Fitting a nanobody to a bacterial translational machinery protein

An arginine projects from a strand of the target, a bacterial translational machinery protein, offering both a charged tip and a long stem to pack against. Every structure and outcome here is computed rather than measured, with binding judged from the interfaces of modelled complexes.

Target: MSEHYHALVWIDHQEAKIFQFNATDVDATRVRSDHPHQHIHHKANTRGSGHAPVDEDFLERVTQTVMGAGAILITGPANAKKELAAHIARVHPDVGKRISGIETLDHPSDGELVALARRFFKADDRMHSQLHR

Starting nanobody: EVQLLESGGGLVQPGGSLRLSCAASGRTSSISIMAWFRQAPGKERELVSEIARRGITNYADSVKGRFTISRDNSKNTLYLQMNSLKPEDTAVYYCNAYAVTLEGVPDYWGQGTLVTVSS

Modelled complex:
């Protein structure tokens, strides 16, 4: 049996779109932030700093979705992709080792994301025998 | 080619409960995410809750703690347990299935079931 997927994550500060592939199947998952508009109680930096505080709960929920992936491509339009990568590297270093790339990708359609994931993981499979069946 | 059939709607008093069901048939193996949406008169359709094949859920703020989404993958059936119902929950509730295929990411919709919360 194979428990490993290749995962593409597109993430901004409101949601993550996650597409996971193995040899026979493709799945989608969405993780949405509970706090898309930053709450002020513990987030003093939002009162004029120009930077929103990191939503660690959201990033952890995204991380949990891709825990079993053998290769992870993280994409997104702005800072959330780097925040996710930093969170993973700090909290789950074993998962962090499986991050294959971090790439800027401006608001693609879901079909474009699936197409990108298939191209990226075809190239990865040719370079590494990554089928875990 | 996926068909969705909702049931369980009806008239209920405030504070009451209902359980909605949505049976999926056809090419159900491609369904990744199932969801409940609702549309009240004069308002836009809004996401109520969604659940991935692997069980990850999302809820609208307005229903958190009152509604529970679940799915039975062996029966291809989606459920919404609605507790502590309020008049503002009155809407037509739609089942949605989001599929991922080699040719695209199509959505499928049911015809809806009416939920009315009124004394």
């Amino acid at each position: 049996m194979s428990e490993h997927y290749h995962a593409l994550v597109w993430i901004d500060h409101q949601e993550a779109k996650i597409f996971q592939f193995n040899a026979t199947d493709v799945d989608a998952t969405r993780v949405r932030s509970d706090h898309p508009h930053q709450h002020i109680h513990h987030k003093a930096n939002t009162r004029g700093s120009g930077h929103a505080p990191v939503d660690e709960d959201f990033l952890e929920r995204v991380t949990q979705t891709v825990m079993g992936a053998g290769a992870i491509l993280i994409t997104g339009p702005a800072n959330a992709k780097k925040e996710l990568a930093a969170h993973i590297a700090r909290v789950h270093p074993d998962v962090g080792k499986r991050i294959s790339g971090i790439e800027t990708l401006d608001h693609p359609s879901d079909g474009e994301l699936v197409a990108l994931a298939r191209r990226f993981f075809k190239a990865d499979d040719r370079m590494h025998s990554q089928l875990h069946r | 080619e996926v068909q969705l059939l909702e049931s369980g709607g009806g008239l209920v008093q405030p504070g009451g409960s209902l359980r909605l069901s949505c049976a999926a048939s056809g090419r159900t193996s491609s369904i990744s995410i199932m969801a409940w949406f609702r549309q009240a008169p004069g308002k836009e359709r809004e996401l109520v809750s969604e659940i991935a094949r692997r069980g990850i859920t999302n809820y609208a703020d307005s229903v958190k703690g009152r509604f529970t989404i679940s799915r039975d993958n062996s029966k291809n059936t989606l459920y919404l347990q609605m507790n502590s119902l309020k008049p503002e929950d009155t809407a037509v509730y739609y089942c949605n299935a989001y599929a991922v295929t080699l040719e695209g990411v199509p959505d499928y919709w049911g015809q809806g079931t009416l939920v009315t919360v009124s004394s």

Numbering is sequential along each chain. That arginine is Arg30, and the nanobody lies along its strand from Asp27 to Arg32, with CDR3 reaching a nearby helix. Each candidate is made from the parent, the best design so far, and compared with it.

Q: Binder Ile56, in CDR2, rests against target Thr29 and Thr65. What does I56S do?

A: Predicted binding is about the same, so the parent stays. Serine only grazes target Thr29 and Arg30, suggesting that the isoleucine's bulk contributes little.

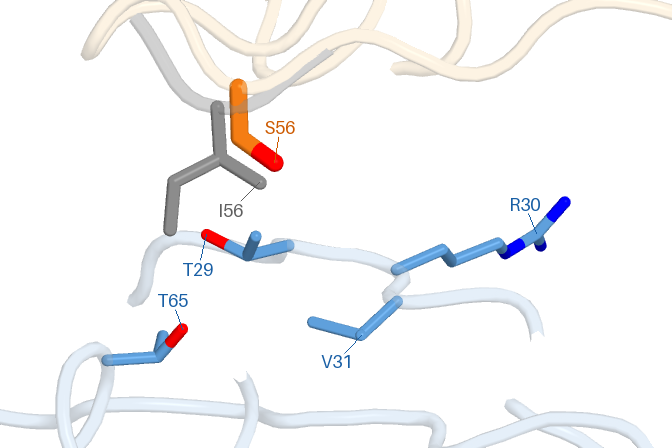
I56S beside target Thr29, Arg30, Val31 and Thr65, with the old side chain gray, the new one orange and target residues blue. Only one of the repeated predictions is pictured each time, with dashes for its possible hydrogen bonds; a bond that most other predictions lack is treated as absent in the text.

Q: Binder Ala52, also in CDR2, touches target Thr29. How does A52S fare?

A: This candidate is predicted to bind better and becomes the parent. Serine touches the same threonine. Its hydroxyl may suit that polar neighbour, though no new contact explains the gain.

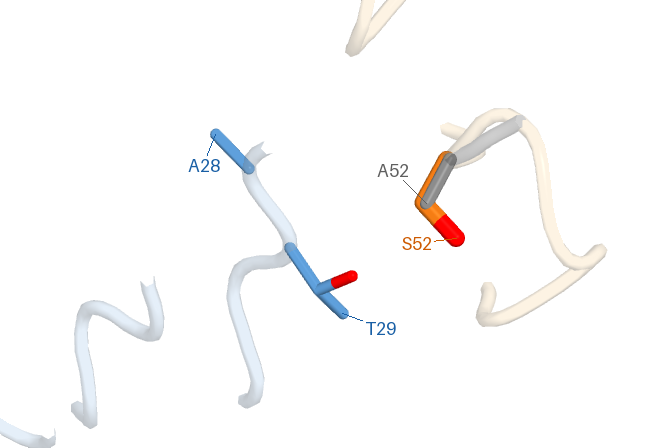
A52S with target Ala28 and Thr29.

Q: In CDR3, binder Tyr98 lies against target Ala28, Arg30 and Asp110, hydrogen-bonding to the aspartate. What follows from Y98F?

A: Predicted binding is far worse, and tyrosine stays. Phenylalanine lacks only the hydroxyl, but the complex cannot be modelled reliably, so the cause remains uncertain.

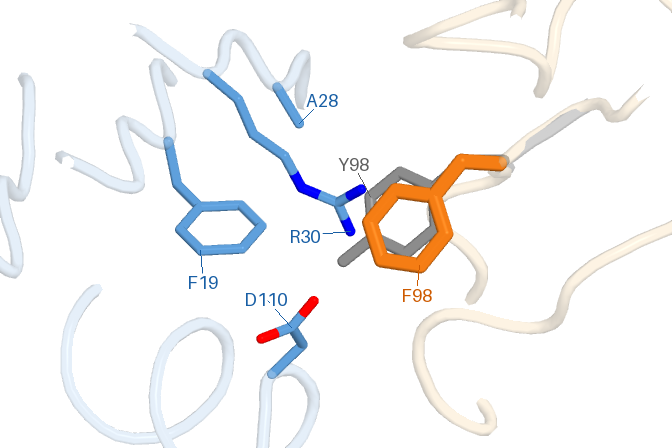
Y98F laid onto the parent's pose, with target Phe19, Ala28, Arg30 and Asp110.

Q: Binder Val105, in CDR3, leans on target Asp110. What happens with V105R?

A: The candidate is predicted to bind worse and is dropped. Arginine finds no lasting partner despite the nearby acid, and binder Tyr98 loses its packing against target Arg30. The longer side chain may unsettle the loop.

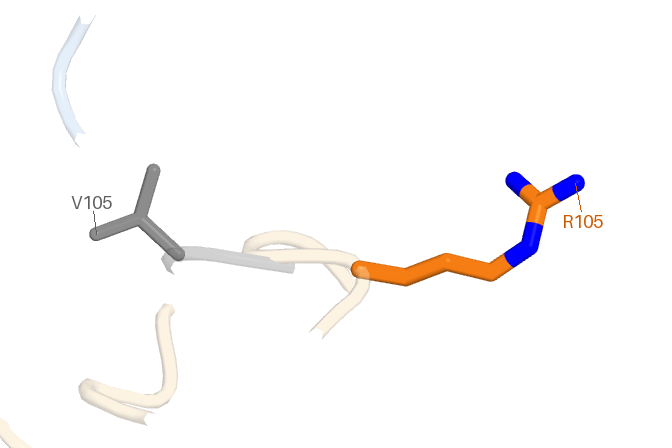
V105R, with the old binder laid onto the new pose and no target residue close enough to draw.

Q: Binder Glu50, in CDR2, forms salt bridges with target Arg30 and Arg32 and packs against the former, while CDR3's Pro106 has no stable target contact. What about E50D with P106D?

A: The pair is predicted to bind far better, and both swaps carry forward. Asp50 bridges only to Arg32, and Asp106 has no stable target contact either. New hydrogen bonds join binder Asn58 and the Thr57 backbone to target Arg61, and binder Tyr98 to target Arg30. The shorter acid may let its neighbours settle differently, but this candidate cannot separate the swaps.

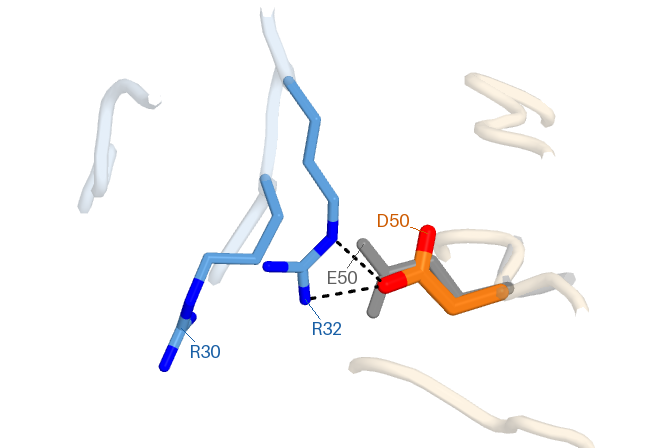
E50D with target Arg30 and Arg32.

Q: Binder Val105 still sits against target Asp110. How does V105N compare?

A: Worse binding is predicted, so valine remains. Asparagine touches target Asp110 and Val114, and binder Leu102 reaches target Phe21, but binder Tyr98 loses its hydrogen bond and packing with Arg30. As with V105R, the cost may lie in disturbing that contact.

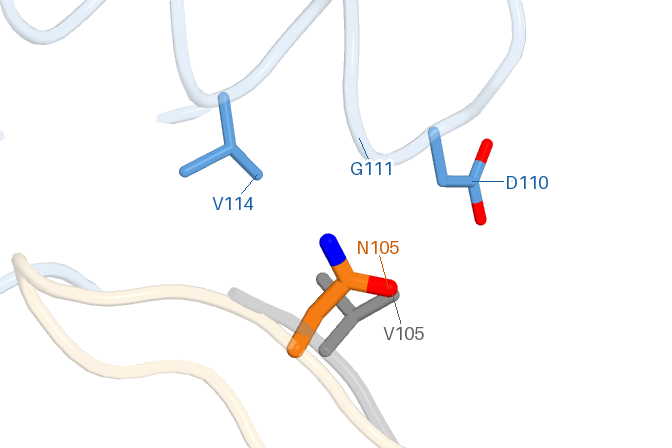
V105N with target Asp110, Gly111 and Val114.

Q: Binder Ile56 touches target Thr29, and CDR3's Val100 nestles against target Phe19 and Val26. What do I56E and V100M do together?

A: This candidate is predicted to bind far worse, and neither swap is kept. Glu56 touches target Thr29 and Val31 and forms a salt bridge with Arg61. Met100 adds target Ala28 to valine's contacts, while binder Leu102 leaves target Arg118. Methionine may displace CDR3, or the glutamate may be costly to bury.

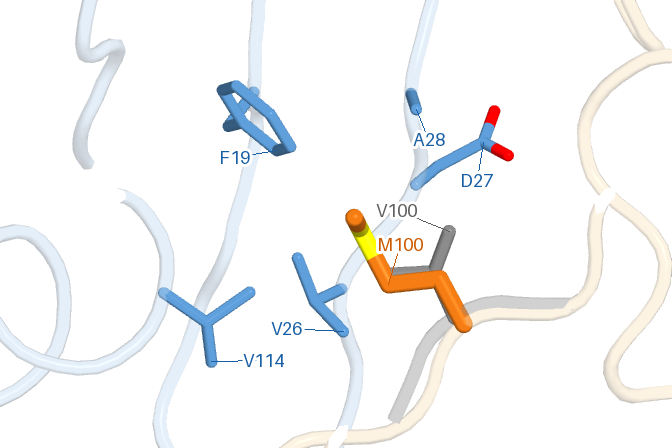
V100M with target Phe19, Val26, Asp27, Ala28 and Val114.

Q: In CDR2, binder Asn58 and the Thr57 backbone hydrogen-bond to target Arg61. Asn58 also bonds to the target backbone at Arg30 and Arg32, and lies against Val31 and Arg32. What comes of T57I with N58G?

A: Far worse binding is expected, and the parent stands. Neither new residue holds a target contact, and binder framework Leu47 parts from target Arg32. Losing the amide that grips the strand is a likely cause, although T57I may contribute.

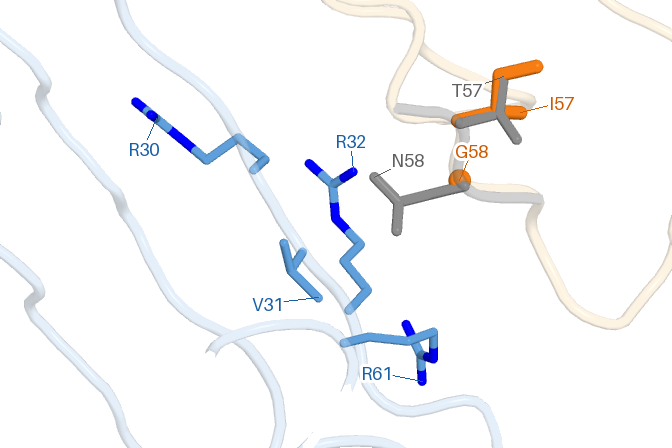
N58G and T57I with target Arg30, Val31, Arg32 and Arg61.

Q: Binder Tyr98 now hydrogen-bonds to target Arg30 and Asp110, packing against both and Ala28. What does Y98H change?

A: Predicted binding holds about level, and tyrosine is retained. Histidine keeps those hydrogen bonds and the Asp110 packing, while binder Val100 picks up target Ala28. Together these may make up for the smaller ring.

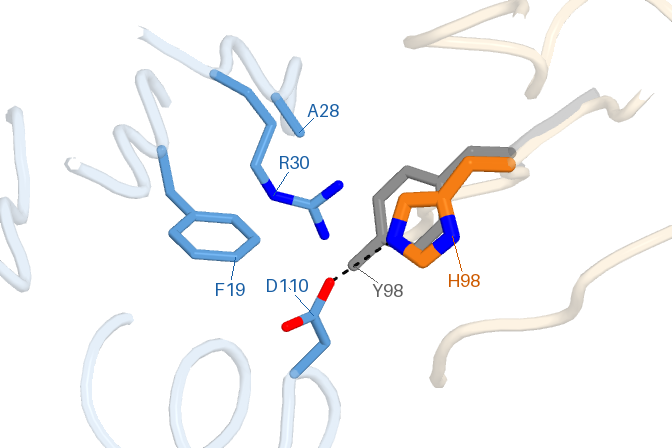
Y98H with target Phe19, Ala28, Arg30 and Asp110.

Q: How does Y98V fare, replacing that same tyrosine against target Ala28, Arg30 and Asp110?

A: It is predicted to bind about as well as the parent, which stays. Valine makes no persistent target contact, so the tyrosine's hydrogen bonds appear dispensable in this parent. The contacts do not explain why valine is tolerated when phenylalanine, in an earlier parent, is not.

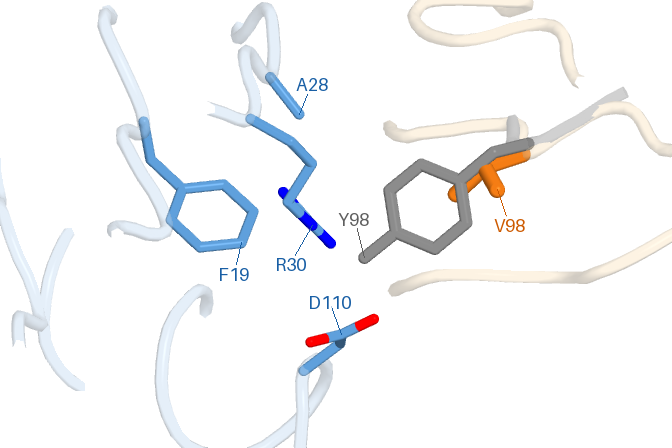
Y98V with target Phe19, Ala28, Arg30 and Asp110.

Q: Binder Ser32, in CDR1, touches target Ala28 and hydrogen-bonds to its backbone and to Asp27. Binder Asn58 holds target Arg30 through Arg32, plus Arg61. What about S32M with N58Y?

A: The prediction is for far worse binding, and both swaps are discarded. No trustworthy pose emerges. Larger side chains may not fit where small polar ones meet the target backbone, but either swap could be responsible.

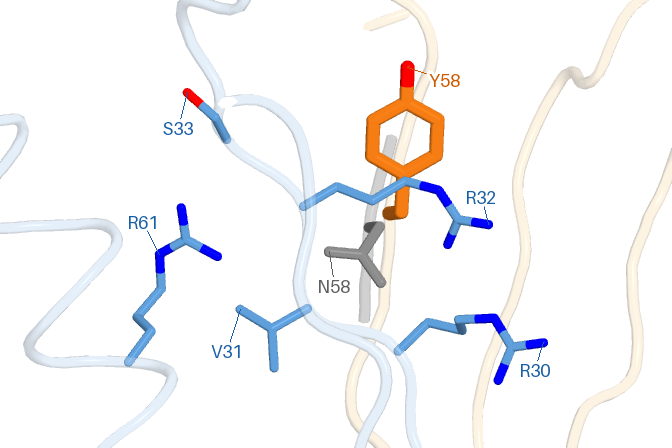
N58Y with target Arg30, Val31, Arg32, Ser33 and Arg61.

Q: Binder Asp50 pairs with target Arg32, and binder Tyr98 meets target Ala28, Arg30 and Asp110. What results from D50L with Y98F?

A: This combination is predicted to bind far worse and is set aside. Its placement is too uncertain to assign contacts. Leucine cannot form the salt bridge, but Y98F alone is already damaging in an earlier parent, so leucine's share is unknown.

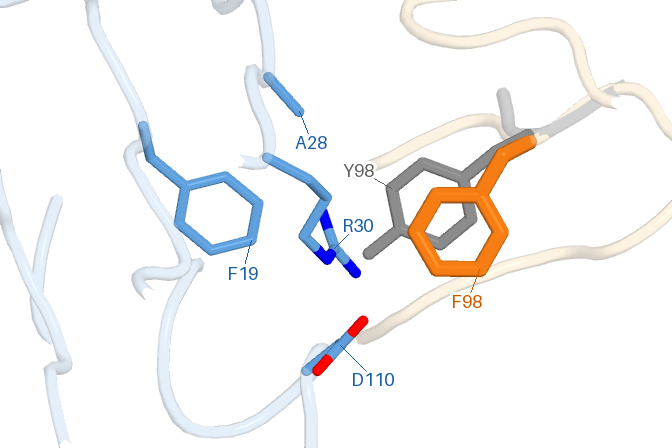
Y98F laid onto the parent's pose, with target Phe19, Ala28, Arg30 and Asp110.

Q: With binder Asp50 bridging to target Arg32, and binder Val100 against target Phe19 and Val26, what do D50E and V100I bring?

A: Predicted binding is worse, leaving the parent in place. Glu50 bridges to both Arg30 and Arg32, and Ile100 adds target Asp27, Ala28 and Val114. However, binder Tyr98 and Val105 no longer pack against target Asp110. Extra bulk at either position may shift CDR3 away from that residue.

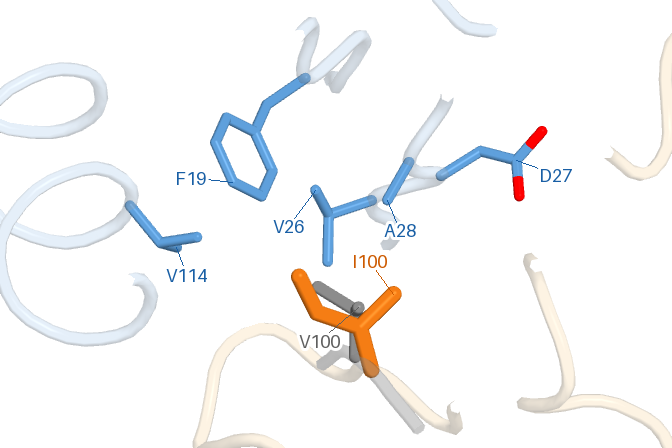
V100I with target Phe19, Val26, Asp27, Ala28 and Val114.

Q: Binder Ser32 hydrogen-bonds to target Asp27 and the Ala28 backbone, while CDR2's Arg53 forms a salt bridge with Asp27. How does S32A with R53N turn out?

A: It is predicted to bind far worse and goes no further. Ala32 still touches Ala28 but loses the hydrogen bonds, and Asn53 offers Asp27 a neutral hydrogen bond in place of the salt bridge. A weakened polar network around that aspartate probably explains the joint effect.

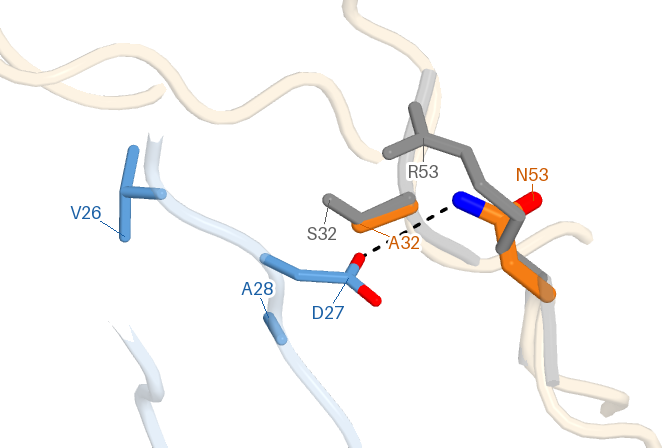
S32A and R53N with target Val26, Asp27 and Ala28.

Q: Binder Ile56 rests on target Thr29. What is the effect of I56D?

A: The candidate is predicted to bind worse, so isoleucine stays. Aspartate still touches Thr29 but gains no charged partner. Since serine is tolerated in the starting design, the penalty may come from partly burying a negative charge, which would also fit the candidate containing I56E.

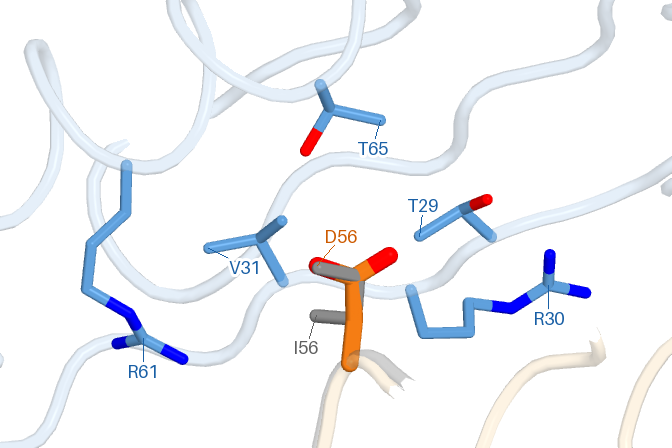
I56D with target Thr29, Arg30, Val31, Arg61 and Thr65.

The best design overall carries A52S, E50D and P106D. It is predicted to bind far better than the start, with a confidently modelled interface.

Final nanobody: EVQLLESGGGLVQPGGSLRLSCAASGRTSSISIMAWFRQAPGKERELVSDISRRGITNYADSVKGRFTISRDNSKNTLYLQMNSLKPEDTAVYYCNAYAVTLEGVDDYWGQGTLVTVSS

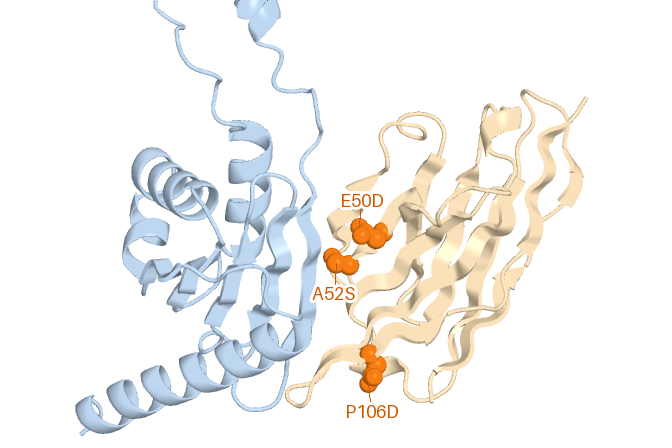
The whole final complex, with the target pale blue, the binder pale orange and side chains that differ from the start as orange spheres.

The predictions favor a binder that meets the target's strand with closely fitted polar groups. Binder Ser32 and positively charged Arg53 hold target Asp27, the Asn58 amide bonds to the strand backbone and target Arg61, and a small serine at 52 sits against target Thr29. A short acid at binder position 50 pairs with target Arg32, though its benefit is seen only alongside Asp106.

In CDR3, the models favor compact valines at 100, against target Phe19 and Val26, and at 105, against target Asp110, with binder Leu102 reaching target Arg118. Binder position 98 accepts tyrosine, histidine or valine. The predictions argue against phenylalanine there, an acid at 56, arginine or asparagine at 105, and paired swaps that strip or enlarge the strand-binding side chains. Added contacts tend not to improve predicted binding when existing CDR3 contacts are lost in exchange.